Interviewer: A phenylalanine sits on a helix of the target, with a nanobody's CDR3 loop gathered around it. The target is a HicB family antitoxin from a type II toxin-antitoxin system of Planctomycetota.

Its sequence is: MRRYGVVLEPTRTGFSAYVPDLPGCVSAGKTRRQTLSLIKGAIRFHIEGMEKDGTPVPEPTSICETVEV

The starting nanobody is: QVQLVESGGGSVQAGGSLRLSCAASGTTSSISVIGWFRQAPGKEREGVAALLISADFVYYADSVKGRFTVSLDNAKNTVYLQMNSLKPEDTALYYCAARDGGYFVLLRRGYFDYWGQGTQVTVSA

Predicted starting complex, target first:
Amino acid sequence: MRRYGVVLEPTRTGFSAYVPDLPGCVSAGKTRRQTLSLIKGAIRFHIEGMEKDGTPVPEPTSICETVEV
Amino acid sequence: QVQLVESGGGSVQAGGSLRLSCAASGTTSSISVIGWFRQAPGKEREGVAALLISADFVYYADSVKGRFTVSLDNAKNTVYLQMNSLKPEDTALYYCAARDGGYFVLLRRGYFDYWGQGTQVTVSA
């Protein structure tokens, strides 16, 4: 089981999600829940495509931290 | 079947602007994603931007974010790529691509089902 970090951003009509360790892998939906569900599918599809092409699959190494300013 | 025809390419000096068009025809009702790709001489084809139609959402590659804008004209079945602040490294053959079905964007050429012939953009220093 791999755990990729996902970043959600608000959009005009809902949310988008992207994966720092998988550039170009994104989803968008009306709610946070829908958008997260879609990015799971996007990640699986993306990894399958990389494996089929023989491209090394990046490991999930990105860490998101918050700091007080 | 879906046909894609790009137009609007040309030569421009650095700092200039161009607008590319991708006209879609055929059985387009199930097209879910329209993407723009480019290929410079000696390089691999790379993703530039993609529109997820159902969410009215556009993803941009970092190299073009803030300079390029994608829009859709539903009445004309045409997607536009507005390219501003052009740089010599933007010189490439630009392709329009379309995905039949799906609910997310992958900026990967294998994700797309239909491709146009390409339109050349040349940016001189």
């Amino acid at each position: 089981m791999r755990r990729y970090g996902v970043v959600l951003e608000p959009t005009r009509t809902g949310f988008s999600a992207y994966v720092p360790d998988l550039p170009g892998c994104v989803s968008a939906g009306k709610t946070r829940r829908q958008t997260l569900s879609l990015i799971k599918g996007a990640i699986r599809f993306h990894i399958e495509g990389m494996e089929k092409d023989g491209t090394p699959v990046p490991e999930p190494t990105s860490i998101c931290e918050t700091v007080e300013v | 079947q879906v046909q894609l025809v790009e137009s609007g390419g040309g030569s421009v000096q650095a700092g200039g602007s161009l607008r590319l068009s991708c006209a879609a025809s055929g059985t387009t009702s199930s097209i879910s994603v329209i993407g723009w790709f480019r290929q410079a001489p000696g390089k691999e084809r790379e993703g530039v931007a993609a529109l997820l139609i159902s969410a009215d959402f556009v993803y941009y590659a970092d190299s073009v974010k803030g300079r390029f804008t994608v829009s859709l004209d539903n009445a004309k079945n045409t997607v536009y790529l507005q390219m501003n602040s052009l740089k010599p490294e933007d010189t490439a053959l630009y392709y329009c691509a379309a995905r039949d079905g799906g609910y997310f964007v992958l900026l990967r050429r294998g994700y797309f089902d239909y491709w146009g012939q390409g339109t050349q953009v040349t940016v001189s220093a």

How do the two meet?

Designer: The structures and binding effects here all come from computation, and none is a laboratory measurement. Numbering runs sequentially along each chain, not by an antibody scheme.

That phenylalanine is the target's Phe45, contacted by the binder's Phe104, Leu106 and Tyr111. Also in CDR3, Val105 and Leu107 form backbone hydrogen bonds with the target's Val26 and Gly24, respectively, and Arg108 makes a salt bridge with its Asp53. In CDR2, Ala55, Phe57 and Tyr59 cover the target's surface around Val26, while Asp56 pairs with its Arg12. Each variant is compared with the incumbent, the best design so far.

Interviewer: The binder's Leu107 lies against the target's Gly24, bonded backbone to backbone. What does Leu107 to Met do?

Designer: Predicted binding is stronger, and this variant becomes the incumbent. Methionine keeps the same hydrogen bond and packing. Its flexible side chain may settle more easily against the glycine, but the contacts don't explain the gain.

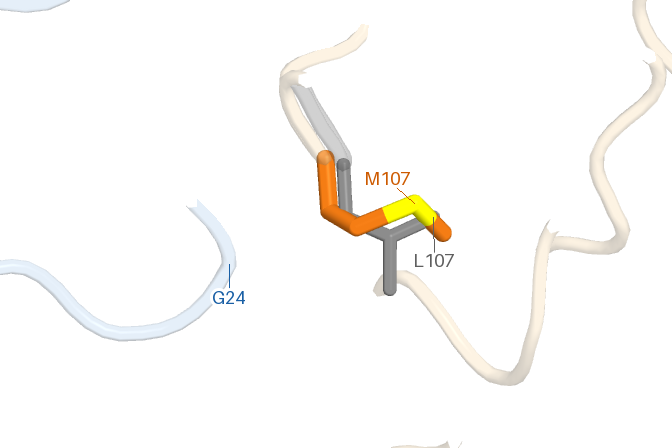
Leu107 to Met beside the target's Gly24, with the old side chain in gray, the new one in orange and target residues in blue. Dashes in these pictures mark polar contacts in a single prediction; the text follows the consensus of the predictions, so the two can differ.

Interviewer: In CDR2, Ala55 touches the target's Ala28. How about Ala55 to Trp?

Designer: Predicted affinity decreases, so alanine stays. Tryptophan reaches the target's Ala28, Gly29, Lys30 and Gln34, and hydrogen bonds to the Ala28 backbone, while its own backbone bonds to the target's Thr13. Accommodating so large a ring may cost more than those contacts return.

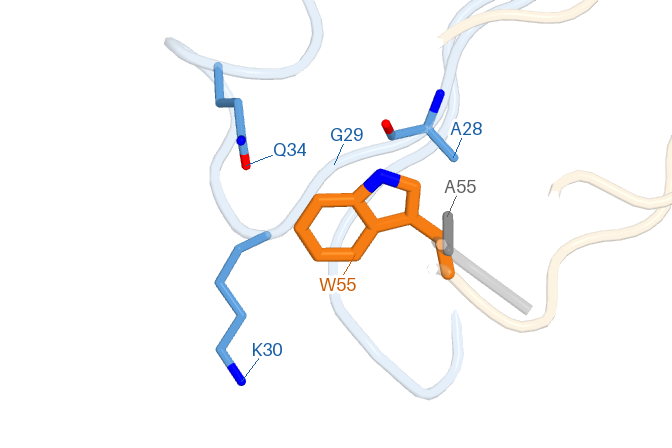
Ala55 to Trp, with the target's Ala28, Gly29, Lys30 and Gln34.

Interviewer: Tyr59, also in CDR2, rests on the target's Gly24 and Val26. What happens with Tyr59 to Lys?

Designer: Predicted binding is much weaker, and the edit is dropped. The modelled placement is too uncertain to describe new contacts. A flexible, charged chain is plausibly a poor substitute for a ring on this nonpolar patch.

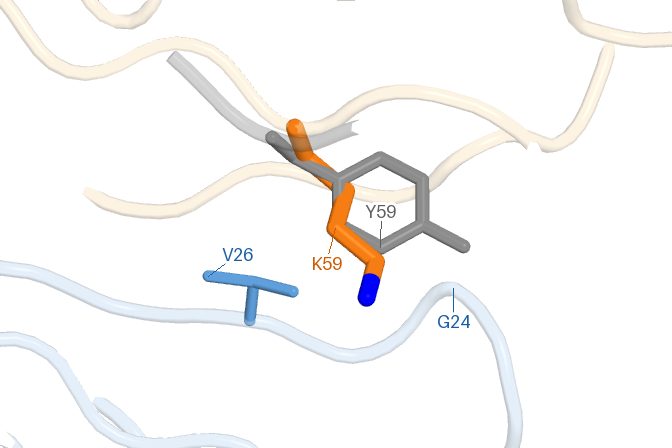
Tyr59 to Lys, with the target's Gly24 and Val26.

Interviewer: And Tyr59 to Pro, over the same Gly24 and Val26?

Designer: Predicted binding is greatly reduced. Proline touches Val26 but not Gly24, and the binder's Ala55 loses contact with the target's Ala28. Proline restricts the backbone, so it may disturb CDR2 as well as cover less surface.

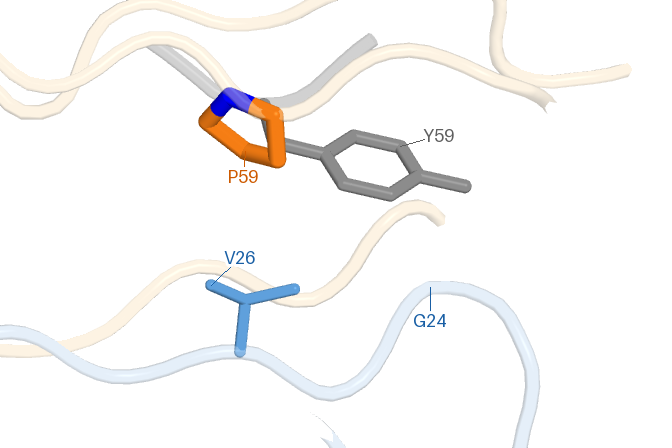
Tyr59 to Pro near the target's Gly24 and Val26.

Interviewer: Leu106 in CDR3 sits among the target's Cys25, Ala42, Phe45 and His46. What comes of Leu106 to Val?

Designer: Predicted affinity increases, and Val106 joins Met107 in the incumbent. Valine gives up Cys25 but keeps the rest, and the binder's Arg108 now reaches the target's Met50. A shorter hydrophobic side chain may let the loop sit more snugly against the helix.

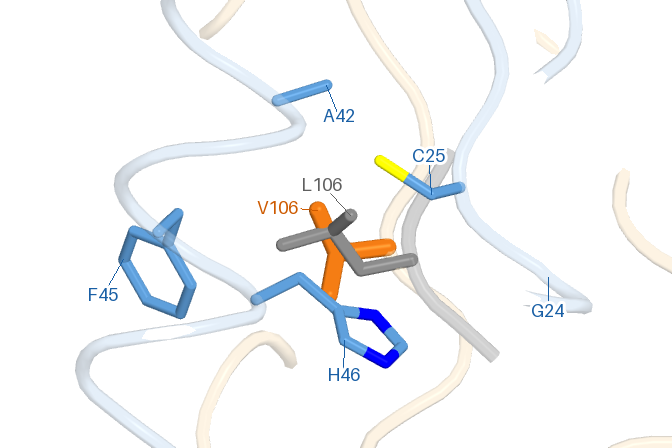
Leu106 to Val among the target's Gly24, Cys25, Ala42, Phe45 and His46.

Interviewer: Further along CDR3, Tyr111 leans on the target's Phe45. What about Tyr111 to Phe?

Designer: Predicted binding is weaker, so tyrosine remains. The new ring still meets Phe45, leaving no lost contact to blame. The hydroxyl may help through interactions with water or within the binder.

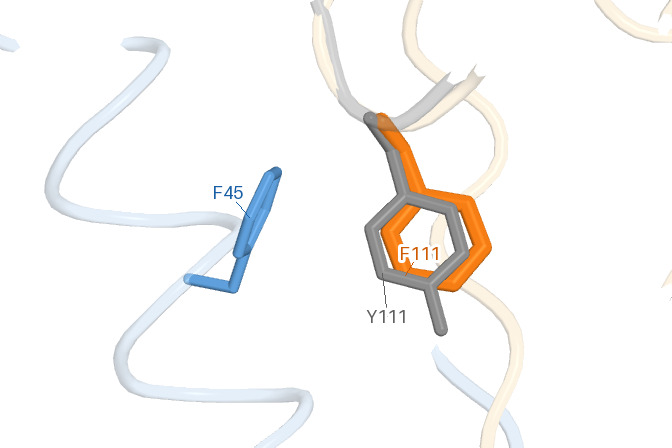
Tyr111 to Phe beside the target's Phe45.

Interviewer: In the incumbent, Phe57 of CDR2 spans the target's Ser16, Val26 and Ala28. How does Phe57 to Val fare?

Designer: Predicted binding is essentially unchanged, and the incumbent keeps phenylalanine. Valine retains only Ser16, which suggests that the ring's reach across these strands contributes less than its size implies.

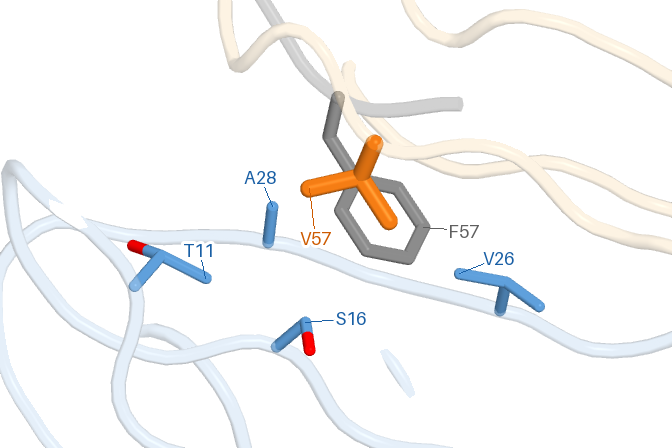
Phe57 to Val, with the target's Thr11, Ser16, Val26 and Ala28.

Interviewer: Back at the binder's tyrosine on the target's Gly24 and Val26, what does Tyr59 to Ile give?

Designer: A large decrease in predicted affinity, so it is set aside. Isoleucine touches the same residues, and the contacts alone don't account for the drop. Being hydrophobic seems insufficient here; tyrosine's flat shape or its hydroxyl may matter.

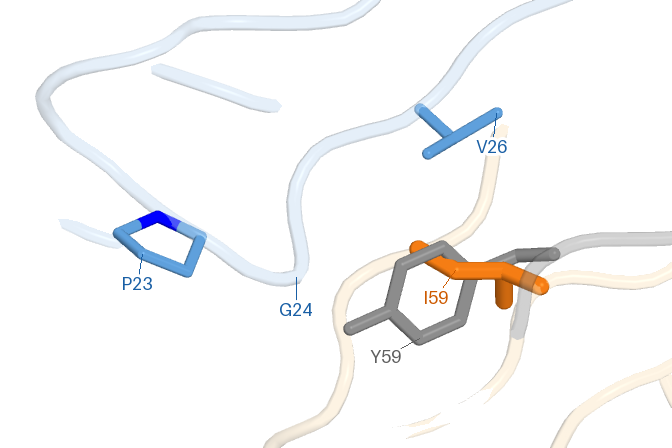
Tyr59 to Ile, with the target's Pro23, Gly24 and Val26.

Interviewer: Gly110 in CDR3 only grazes the target's Phe45. What follows from Gly110 to Lys?

Designer: Predicted affinity stays about level, and the edit isn't kept. Lysine forms a salt bridge with the target's Asp53, already the partner of the binder's Arg108. The cost of ordering the lysine and displacing its water may cancel the attraction.

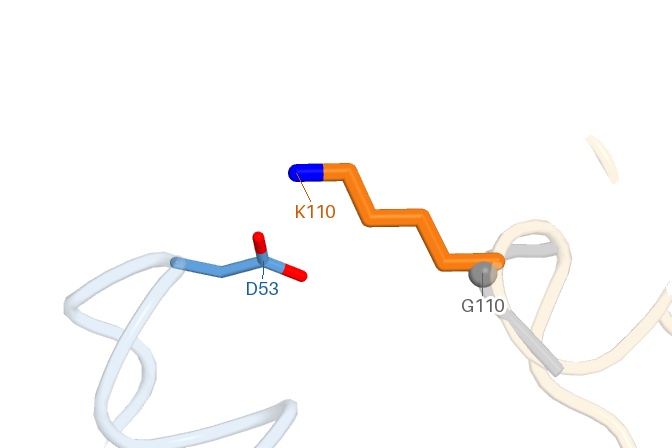
Gly110 to Lys, with the target's Asp53.

Interviewer: Suppose the binder's ring over the target's Gly24 and Val26 becomes an acid, Tyr59 to Asp?

Designer: Predicted binding is far weaker, and the incumbent stands. Aspartate hydrogen bonds to the Gly24 backbone and touches Val26. Elsewhere, the binder's Leu52 meets the target's Ser27, the binder's Tyr103 bonds backbone to backbone with the target's Ala28, and the binder's Phe57 leaves the target's Ser16. These shifts apparently cannot make up for losing the ring and placing a charge beside valine.

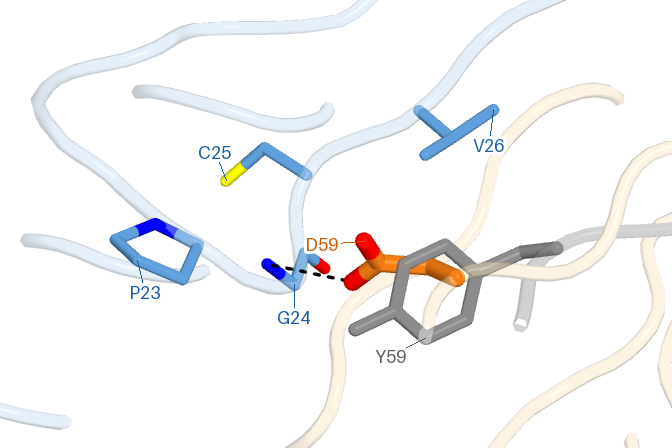
Tyr59 to Asp, with the target's Pro23, Gly24, Cys25 and Val26.

Interviewer: Arg99, near the start of CDR3, has just a glancing contact with the target's Phe45. What about Arg99 to Tyr?

Designer: Predicted affinity decreases sharply, so arginine is retained. Tyrosine finds no lasting contact with the target. The binder's Tyr59 gains a hydrogen bond to the target's Gly24 backbone, but the binder's Val106 comes away from Phe45. Arginine may therefore support the shape of CDR3.

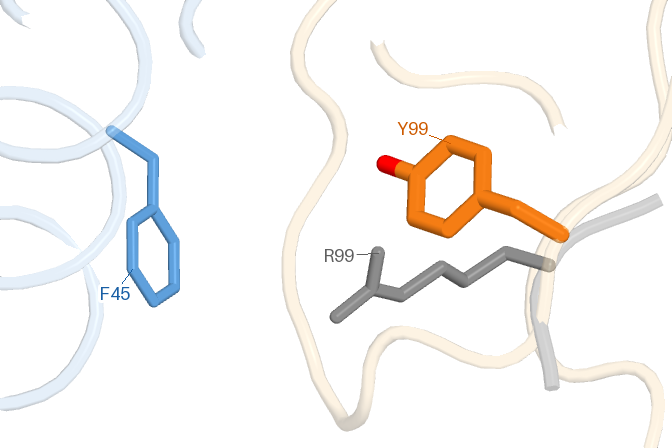
Arg99 to Tyr, with the target's Phe45.

Interviewer: Arg108 in CDR3 lies along the target's His46, Gly49 and Met50, hydrogen bonds to the Gly49 backbone and pairs with Asp53. What is the effect of Arg108 to Phe?

Designer: Predicted binding is greatly reduced, and the edit is discarded. The ring lies against Gly49, Met50 and Asp53, but the hydrogen bond, salt bridge and His46 contact are gone. This stretch of helix probably favors a positive, hydrogen-bonding tip over nonpolar bulk.

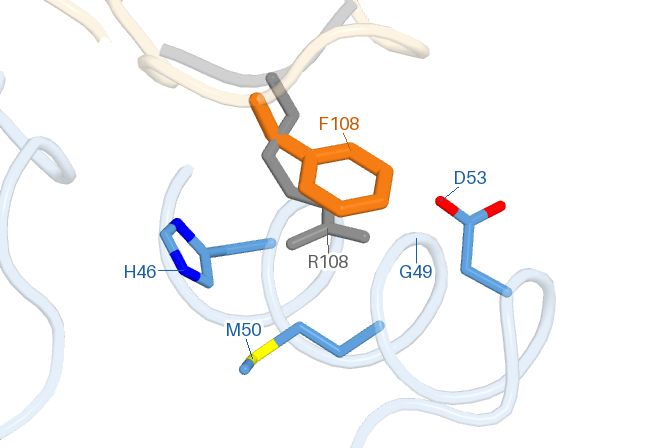
Arg108 to Phe, with the target's His46, Gly49, Met50 and Asp53.

Interviewer: Where the binder's Tyr111 meets the target's Phe45, how does Tyr111 to Met do?

Designer: That variant has much weaker predicted binding and goes no further. Methionine still touches Phe45. Since phenylalanine here costs less, an aromatic ring probably matters, with tyrosine's hydroxyl adding something more.

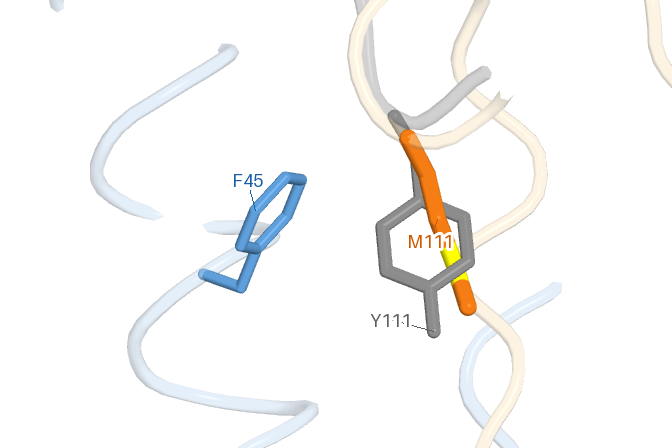
Tyr111 to Met beside the target's Phe45.

Interviewer: Ser32 in CDR1 makes no consistent contact with the target. What happens with Ser32 to Asn?

Designer: Predicted binding is improved, and Asn32 is carried forward with Val106 and Met107. Asparagine has no stable contact with the target either, so the interface offers no direct explanation. An effect on the binder's own loops is possible.

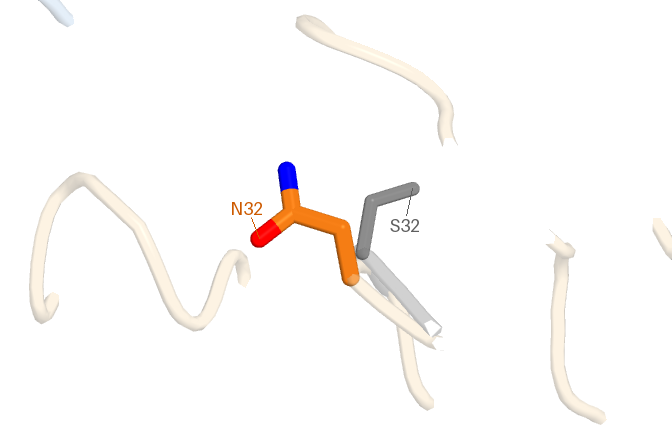
Ser32 to Asn, with no target residue near enough to be drawn.

Interviewer: With Asn32 in place, the binder's Tyr111 still rests on the target's Phe45. What does Tyr111 to Phe do in this setting?

Designer: Predicted affinity decreases again, and tyrosine stays. Phenylalanine keeps the Phe45 contact, while the binder's Tyr103 and Val105 gain packing against the target's Leu38 and Val26, respectively. A loss in both backgrounds strengthens the inference that the hydroxyl is useful.

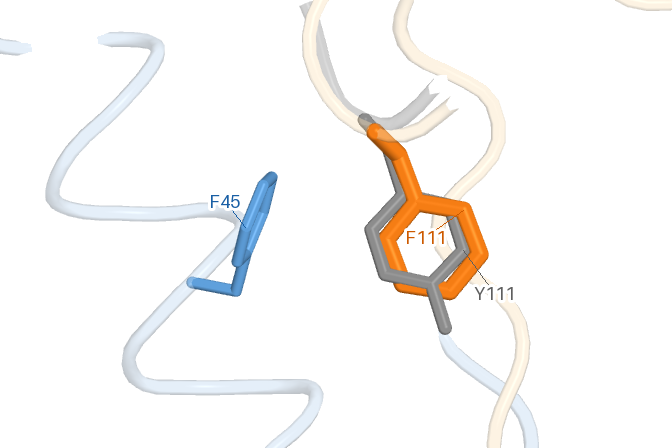
Tyr111 to Phe in the Asn32 background, beside the target's Phe45.

Interviewer: And Gly110 to Ser, where the binder's glycine brushes the target's Phe45?

Designer: Predicted binding is about the same, so the incumbent holds. Serine also just skims Phe45, and the binder's Arg108 picks up packing against the target's Gly49. As with lysine, there seems to be room for a side chain but little reward.

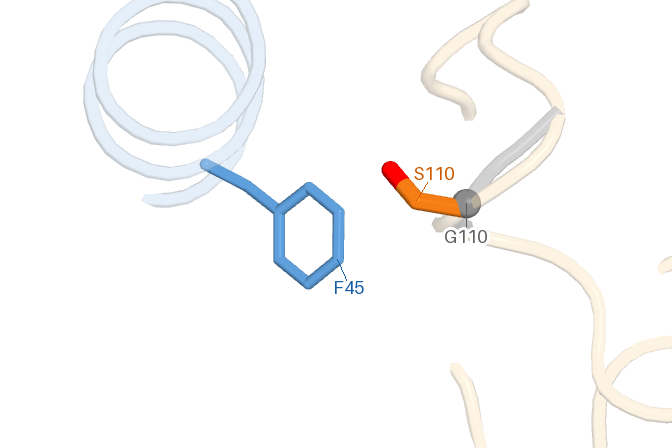
Gly110 to Ser near the target's Phe45.

Interviewer: Which design comes out best overall?

Designer: The one combining Ser32 to Asn, Leu106 to Val and Leu107 to Met. Its predicted binding is much stronger than the starting nanobody's, and its interface is modelled with confidence.

Its sequence is: QVQLVESGGGSVQAGGSLRLSCAASGTTSSINVIGWFRQAPGKEREGVAALLISADFVYYADSVKGRFTVSLDNAKNTVYLQMNSLKPEDTALYYCAARDGGYFVVMRRGYFDYWGQGTQVTVSA

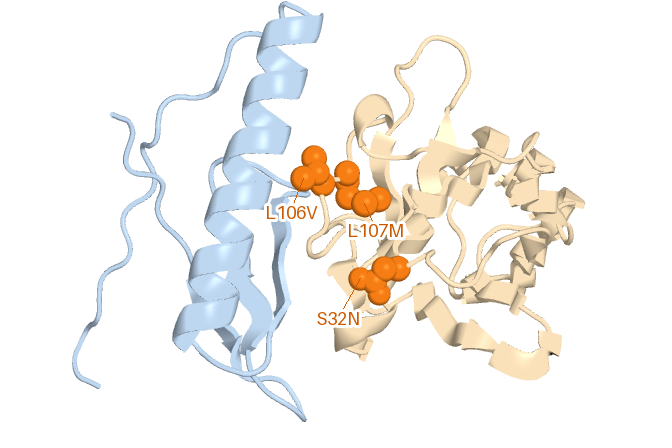
The whole final complex, with the target in pale blue, the binder in pale orange and the side chains that differ from the start as orange spheres.

Interviewer: So what does this target want from a binder?

Designer: The predictions favor a hydrophobic cluster around the target's Phe45, built from the binder's Phe104, a compact valine at 106 and tyrosine at 111. They favor arginine at binder position 108, facing the target's Asp53, and tyrosine at 59, over the target's Gly24 and Val26. The binder's backbone at 105 and 107 pairs with that same stretch, with methionine preferred to leucine at 107. Its Asp56, Phe104 and Val105 keep their contacts, but no variant tests them.

Within the binder, Arg99 and Asn32 are favored despite little or no target contact, while position 57 tolerates valine and 110 tolerates lysine or serine. The predictions argue against tryptophan at 55, against charge, proline or isoleucine at 59, against trading Arg99 or Arg108 for an aromatic ring, and against removing the hydroxyl or ring of Tyr111. Added contacts alone are a poor guide to predicted affinity here.